# Side-chain edits in a nanobody directed at a bacterial acylphosphatase

Target, a bacterial acylphosphatase: MDKQCHQFMVAGHVQGVGFRYHTAHQGLKLGLTGYAKNLPSGEVEVVACGGLAELDQLHAWLQIGPKTARITKVTRSVSLPRQRYVGFAIL

Starting binder, a 123-residue nanobody (VHH): QLQLQESGPGLVKPSETLSLTCTVSGGYSSEYVYFYGWIRQPPGKGLEWIGHIKQGGVTYYNPSLENRVTISVDTSKNQFSLKLSSVTAADTAVYYCARTRIHRDGGLVRSYRGQGTLVTVSS

Predicted structure:
């Protein structure tokens, strides 16, 4: 079973700086589906589904992000999706 | 050219520690940040992410395994390792090492995976 979903929690200066847009763009380029969602905590929740190699690539990109963001922490866990995602949403 | 080679015992007894090393040859530049990781595939099942270690020592582990797993890197030997403690038959799998890199400016991301090594947990 090659397709999996992982959750990434991203902390730093990551809201209001284009981070979700660039994350969704990267996810789509990698053939991943899911979402990037602003949380009340100031973090961004990223759920991405696809192959492990592509999830690893997204994980590495999230450590850097776009130049407008500052990433201080990324966590990663396996997520059991409750739904099929189409595309990569900005929420 | 990048090569990743897994090595270690193919047979491990239950309750003991599974220990593997990945030797990395080629493809190394200060323009990139590197992640070194392990995945596995139990017989007849899909790939399972075990974890990664980011260059600089930060680790990321699958929560279902984090109490039993340690990933470390030895840059002087171009090696990184997996230790999985207290193994059972459920840990029988083909184990793959992997390296992911990203350019420090955020543009280029690439992953490579080794050929894999079977580890059997059996009395």
């Amino acid at each position: 079973m090659d397709k999996q979903c992982h959750q990434f929690m991203v902390a730093g200066h990551v809201q209001g700086v284009g981070f979700r847009y660039h994350t969704a763009h990267q996810g789509l380029k990698l053939g991943l589906t899911g979402y990037a969602k602003n949380l009340p905590s100031g973090e961004v929740e990223v759920v991405a589904c696809g192959g492990l190699a592509e999830l690893d690539q997204l994980h590495a990109w999230l450590q850097i992000g776009p130049k407008t963001a500052r990433i201080t922490k990324v966590t990663r866990s396996v997520s059991l999706p409750r739904q099929r995602y189409v595309g990569f949403a900005i929420l | 050219q990048l090569q990743l080679q897994e090595s270690g015992p193919g047979l491990v007894k239950p309750s003991e520690t599974l220990s593997l090393t990945c030797t990395v040859s080629g493809g190394y530049s200060s323009e990139y940040v590197y992640f070194y990781g392990w995945i596995r595939q139990p017989p007849g099942k899909g790939l399972e992410w075990i974890g990664h270690i980011k260059q600089g020592g930060v680790t990321y582990y699958n929560p279902s395994l984090e109490n039993r797993v340690t990933i470390s890197v030895d840059t002087s030997k171009n090696q990184f390792s997996l230790k999985l403690s207290s193994v059972t038959a459920a840990d029988t799998a083909v184990y793959y090492c992997a390296r992911t890199r990203i350019h420090r400016d955020g543009g280029l991301v690439r992953s490579y995976r080794g050929q894999g090594t079977l580890v059997t947990v059996s009395s």

The site centred on a target helix bearing L52, Q57, H59, A60, W61, Q63 and I64, bordered by the strand residues Q4, H6, V74 and R76. The binder met it with all three complementarity-determining regions (CDRs) and part of its framework. Residues were numbered sequentially along each chain, without an antibody numbering scheme.

All structures and binding changes were computed predictions, and none was measured. Each round applied one edit to the best design so far.

## CDR contacts along the target helix

In round 1, with Y60→N engineered into CDR2, the target was predicted to find the binder a far tighter partner. Both tyrosine and asparagine rested against target H59 and hydrogen-bonded to Q63, while binder I102 lost contact with target A60. The contacts alone did not explain the gain, although a short amide may have made the same bond with less crowding. The edit was carried forward.

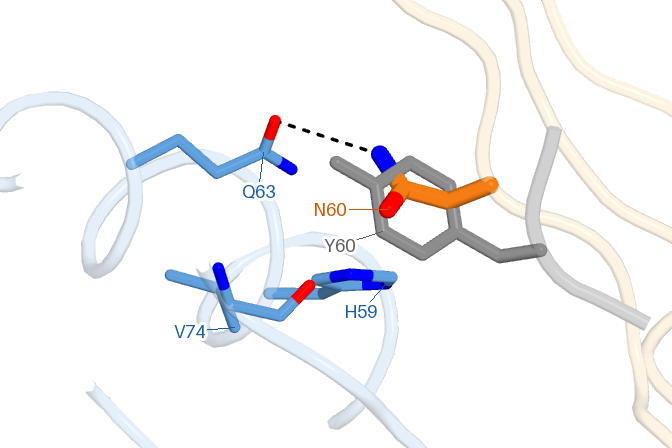
Y60→N, with the old side chain in gray, the new one in orange and target H59, Q63 and V74 in blue. In every panel, a dashed line is a polar contact in that particular model; the text counts only contacts that most of the models share.

Against the best design so far, F35→G in CDR1 likely lost heavily on binding in round 2. The phenyl ring had covered target A60 and Q63, and without it the binder could not be placed reliably. Glycine presumably removed useful nonpolar surface and may also have loosened the loop.

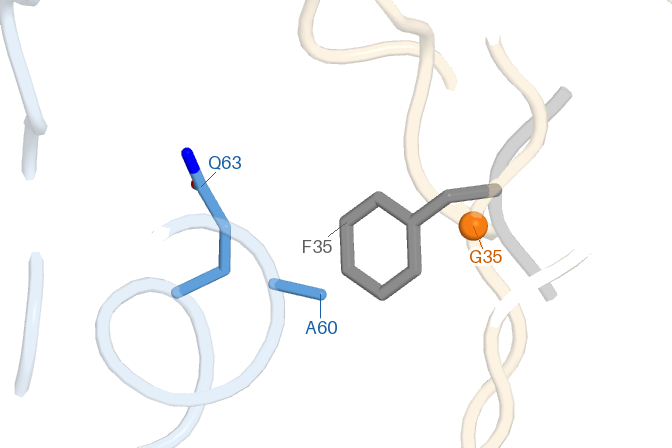
F35→G beside target A60 and Q63.

Bearing N60→M, the binder of round 3 was predicted to bind much less strongly. Methionine stayed against target H59 and reached V74, and binder V109 gained contact with target W61, but the hydrogen bond from position 60 to target Q63 disappeared. Added packing apparently could not replace a compact polar group.

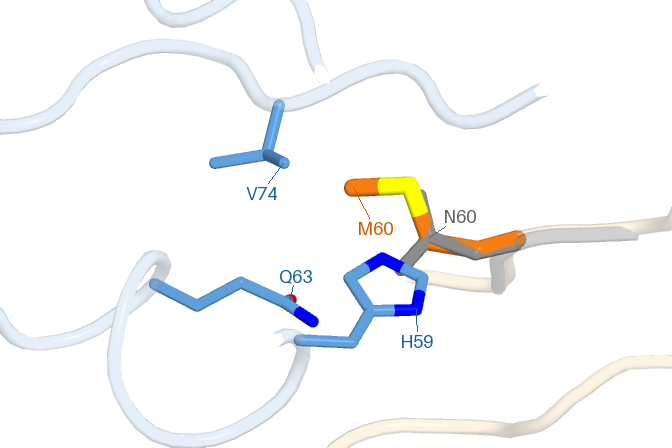
N60→M beside target H59, Q63 and V74.

Round 4 tested I102→M in CDR3, and modelled binding deteriorated sharply. Both residues touched target W61 and I64, so the partners gave no explanation. This hydrophobic patch may have suited a short, branched side chain better than a long, flexible one.

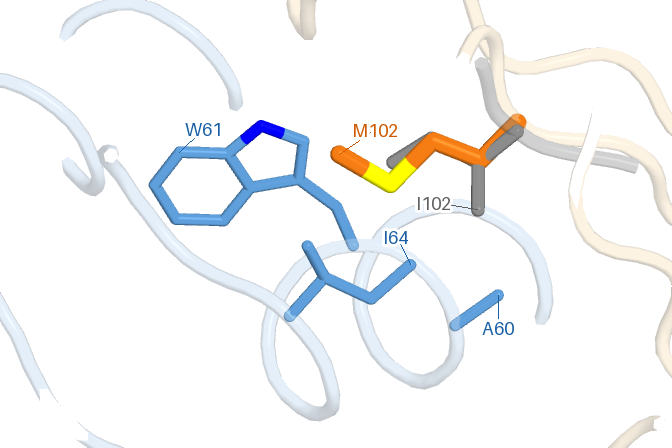
I102→M near target A60, W61 and I64.

With H52→T in CDR2 in round 5, the target was expected to find an essentially unchanged partner. Threonine kept histidine's contact with target H59 but not its hydrogen bond to Q63, which bonded to binder K54 instead. Binder W49 also reached target S77 and V78, whereas binder V33 and N60 parted from target I64 and H59, respectively, and binder S111 lost its backbone bond to target Q57. These shifts may have cancelled out, and histidine was retained.

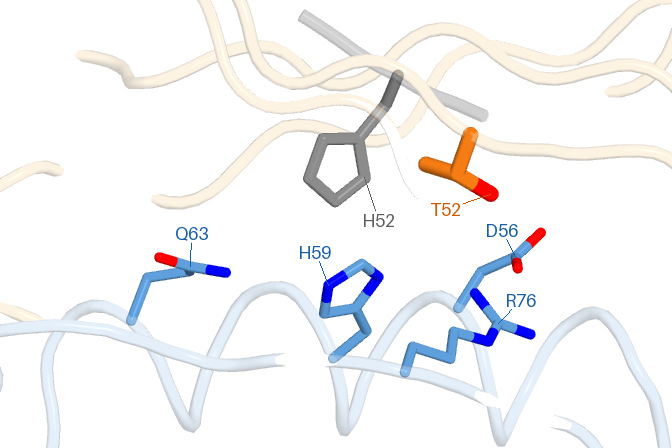
H52→T among target D56, H59, Q63 and R76.

In round 6, K54→Y in CDR2 likely lost on binding by a wide margin. Lysine had only grazed target Q63 and I64, yet the tyrosine variant yielded no dependable bound arrangement. A rigid ring may have been hard to accommodate where a flexible, charged chain could turn toward solvent.

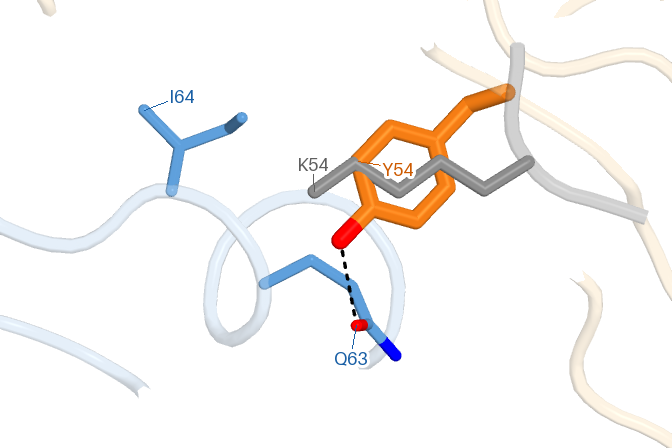
K54→Y near target Q63 and I64.

Carrying F35→W in round 7, the binder was computed to hold the target far more weakly. Its placement was too uncertain to show whether tryptophan preserved phenylalanine's contacts with target A60 and Q63. Taken with the glycine result, this suggested a space that could be overfilled as well as underfilled.

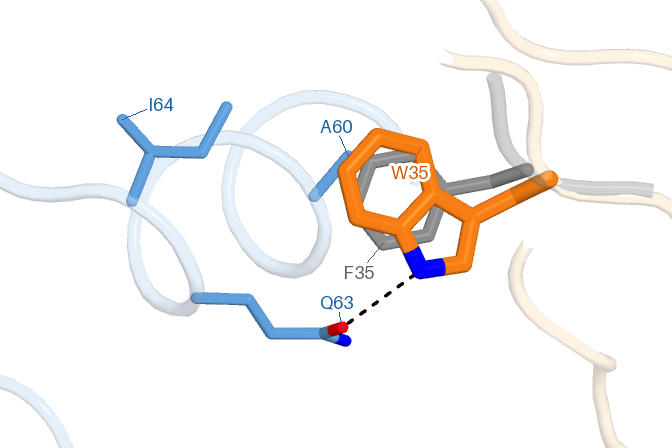
F35→W beside target A60, Q63 and I64.

For N60→Q in round 8, predicted binding fell steeply. Glutamine preserved the contact with target H59 and the bond to Q63, and added hydrogen bonds to H59 and the backbone of V74. This richer network did not account for the loss. As with tyrosine and methionine, the side chain may simply have been too large to settle comfortably.

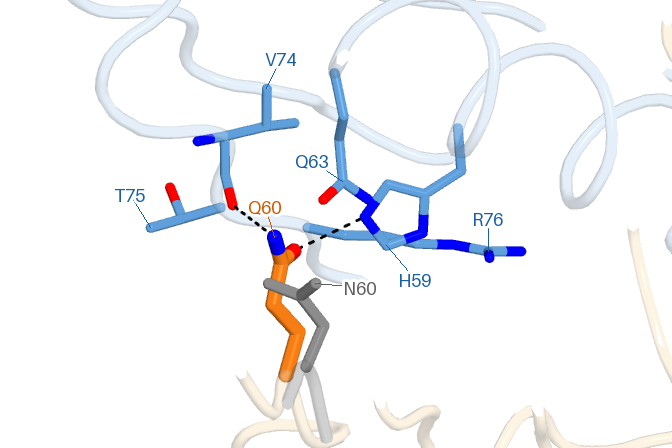
N60→Q among target H59, Q63, V74, T75 and R76.

With I102→V in round 9, the target was predicted to find the binder a tighter partner. Although one carbon smaller, valine held on to target W61 and I64 and also touched A60. Binder T100 gained contact with target A60, and binder V109 with target W61, suggesting that CDR3 had settled closer to the helix. The edit was carried forward alongside Y60→N.

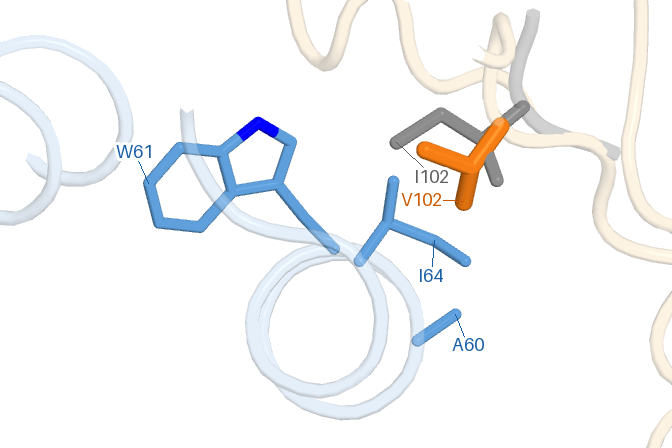
I102→V near target A60, W61 and I64.

Against this updated design, H52→L likely lost on binding in round 10. Leucine lay against target H59 and A60 but could not hydrogen-bond to Q63, and binder V109 parted from target W61. Threonine had shed the same bond without evident cost, so the difference may have lain in its polarity or in the compensating contacts that accompanied it.

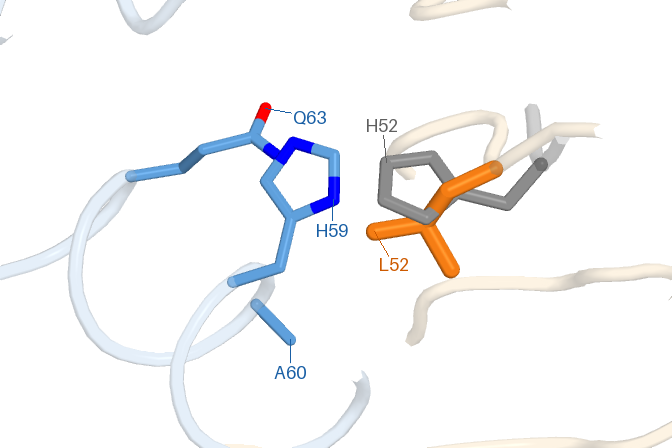
H52→L beside target H59, A60 and Q63.

## The CDR3 base and the CDR2 flank

Bearing S111→M in CDR3, the binder of round 11 was predicted to bind with about the same strength. Methionine kept serine's packing and backbone hydrogen bond with target Q57 and extended to A53. The extra nonpolar contact brought no clear benefit, and serine stayed.

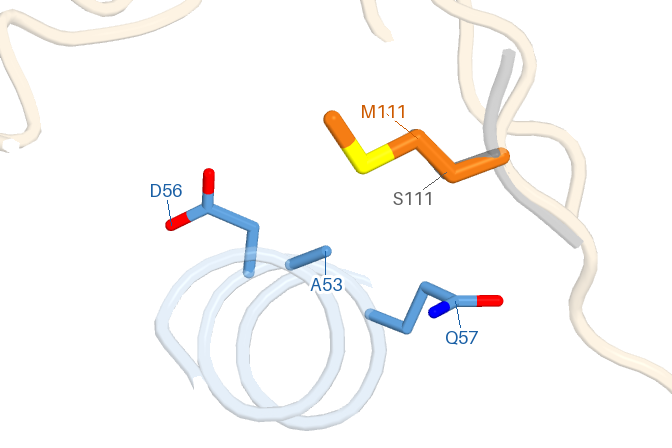
S111→M near target A53, D56 and Q57.

Round 12 tested S111→Y, and modelled binding persisted roughly unchanged. Tyrosine also touched target A53 and Q57, but the backbone bond was lost. The position appeared tolerant of very different sizes, and serine again stayed.

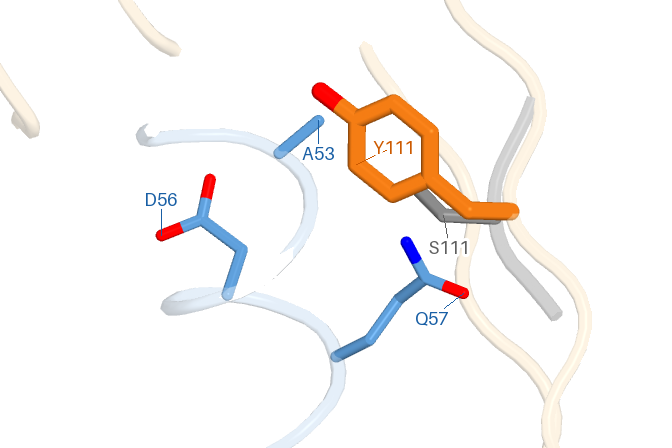
S111→Y near target A53, D56 and Q57.

With K54→F in round 13, the target was expected to find a much looser partner. Phenylalanine pressed against target Q63, which lysine had merely brushed, and that contact did not explain the decline. Both aromatic replacements thus fared poorly, pointing to ring bulk or the loss of positive charge as possible causes.

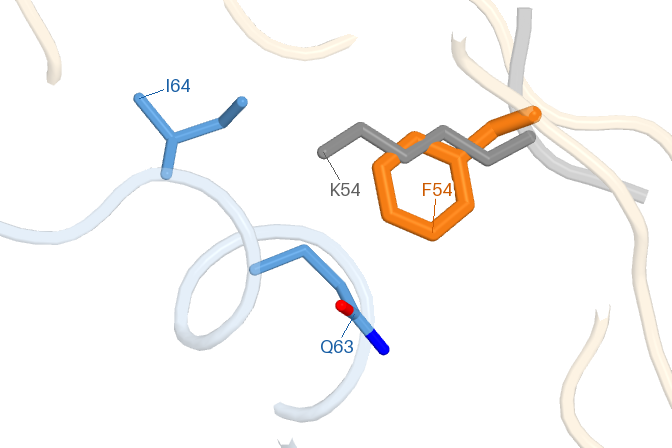
K54→F near target Q63 and I64.

## The CDR3 loop and neighbouring CDR1

In round 14, L108→P in CDR3 likely tied on binding with the best design so far. Neither residue engaged the target consistently, although the backbone of binder G107 gained a hydrogen bond to target W61. The loop seemed to tolerate proline's restricted geometry, but the edit was not kept.

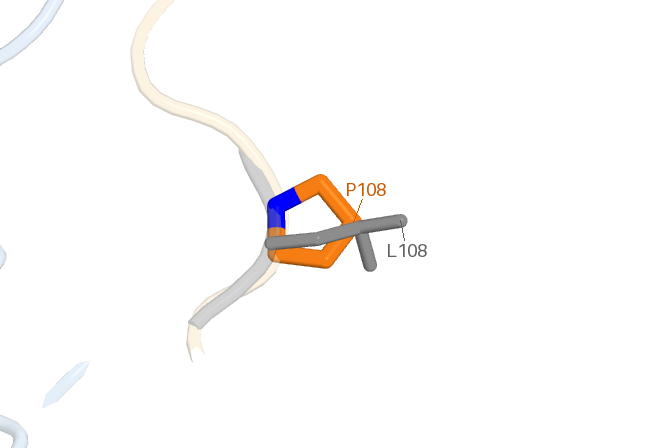
L108→P, with no target residue near enough to be drawn.

Carrying V102→R in round 15, the binder was computed to bind far less strongly. Arginine still touched target W61 and I64 and bonded to the backbone of W61 and G65, but it left A60. Binder H52 and N60 lost their hydrogen bonds to target Q63, as did binder G106 to target W61. Fitting a long, charged chain onto this hydrophobic patch apparently disturbed the wider interface.

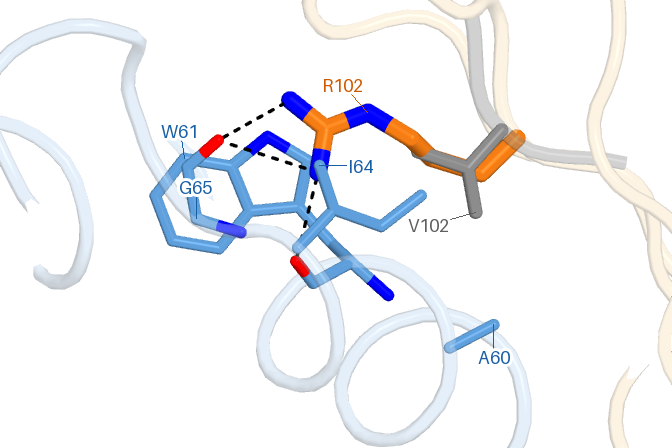
V102→R among target A60, W61, I64 and G65.

For G107→R in round 16, predicted binding held about level. Glycine's backbone hydrogen bond to target Q26 gave way to glancing contact with Q26 and K29. That peripheral bond therefore seemed dispensable, although glycine was retained.

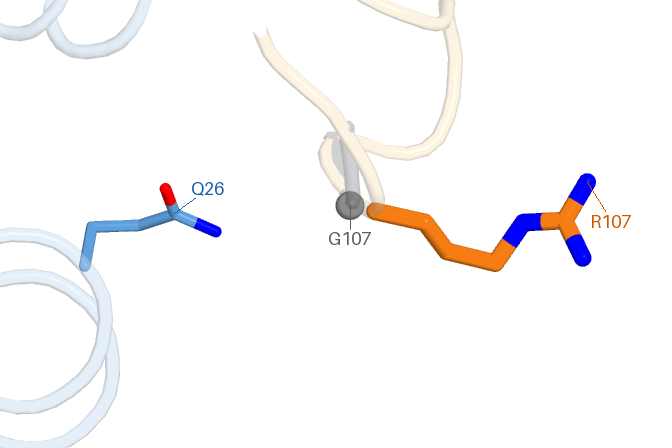
G107→R near target Q26.

With G106→T in round 17, the target was predicted to find a partner of similar strength. Glycine's backbone had bonded to target W61, whereas threonine made no lasting contact, and binder V109 also drew away from that tryptophan. This stretch of loop appeared to contribute little, and the edit was set aside.

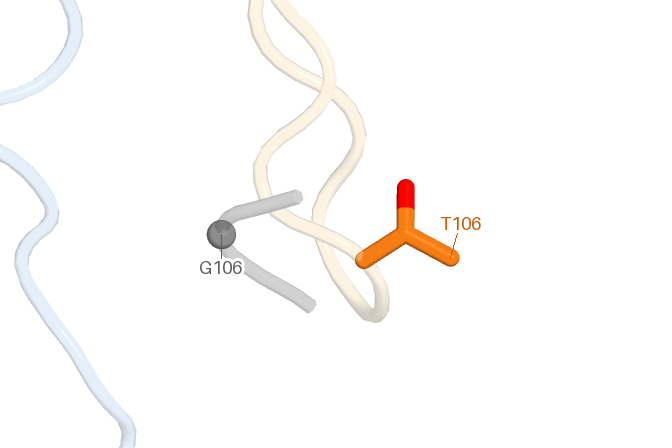
G106→T, with the old binder laid onto the new pose and no target residue near enough to be drawn.

Against the best design so far, F35→I likely lost substantially on binding in round 18. Isoleucine still met target A60 and Q63, but binder H52 lost its bond to target Q63 and binder T100 its contact with target Q57. Since glycine and tryptophan had also fared badly, the size and flat shape of the phenyl ring probably mattered beyond hydrophobicity alone.

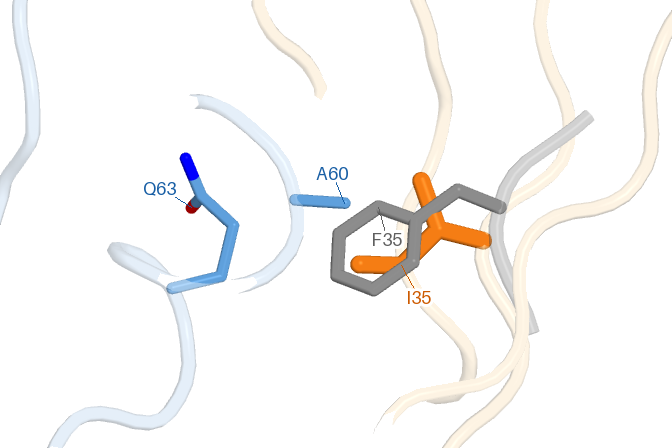
F35→I beside target A60 and Q63.

Bearing D105→E in CDR3, the binder of round 19 was expected to bind with little change in strength. Aspartate had only skimmed target G65 and K67, while the longer glutamate lay against K67 and formed a salt bridge with it. Meanwhile, binder G106 and V109 lost their interactions with target W61. Those losses may have offset the bridge, or solvent exposure may have limited its value, and aspartate stayed.

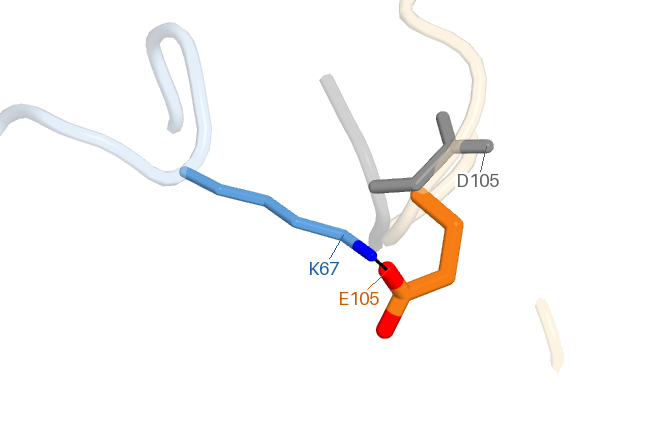
D105→E near target K67.

## The interface as a whole

The best design overall carried Y60→N/I102→V and was predicted to bind far more strongly than the starting binder, with a confidently modelled interface.

Its sequence: QLQLQESGPGLVKPSETLSLTCTVSGGYSSEYVYFYGWIRQPPGKGLEWIGHIKQGGVTNYNPSLENRVTISVDTSKNQFSLKLSSVTAADTAVYYCARTRVHRDGGLVRSYRGQGTLVTVSS

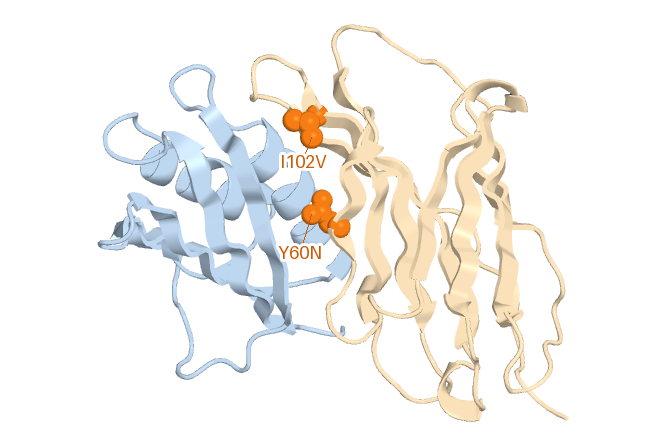
The whole final complex, with the target in pale blue, the binder in pale orange and the side chains from Y60→N/I102→V as orange spheres.

The predictions favored closely sized side chains along the target helix from H59 to I64. On the binder, these were phenylalanine at 35 over target A60 and Q63, a small, branched valine at 102 against target A60, W61 and I64, and a short, polar asparagine at 60 beside target H59 and Q63. Binder position 52 suited polar histidine or threonine, and position 54 suited flexible lysine. Framework residues I39, L47 and W49 covered target L52, but their importance went untested.

The predictions disfavored longer side chains at binder positions 60 and 102, aromatic rings at 54, leucine at 52 and every replacement tried at 35. Binder positions 105 to 108 and 111 tolerated the edits tested without clear gain. For this target, a compact fit against the helix was favored over reaching for additional contacts.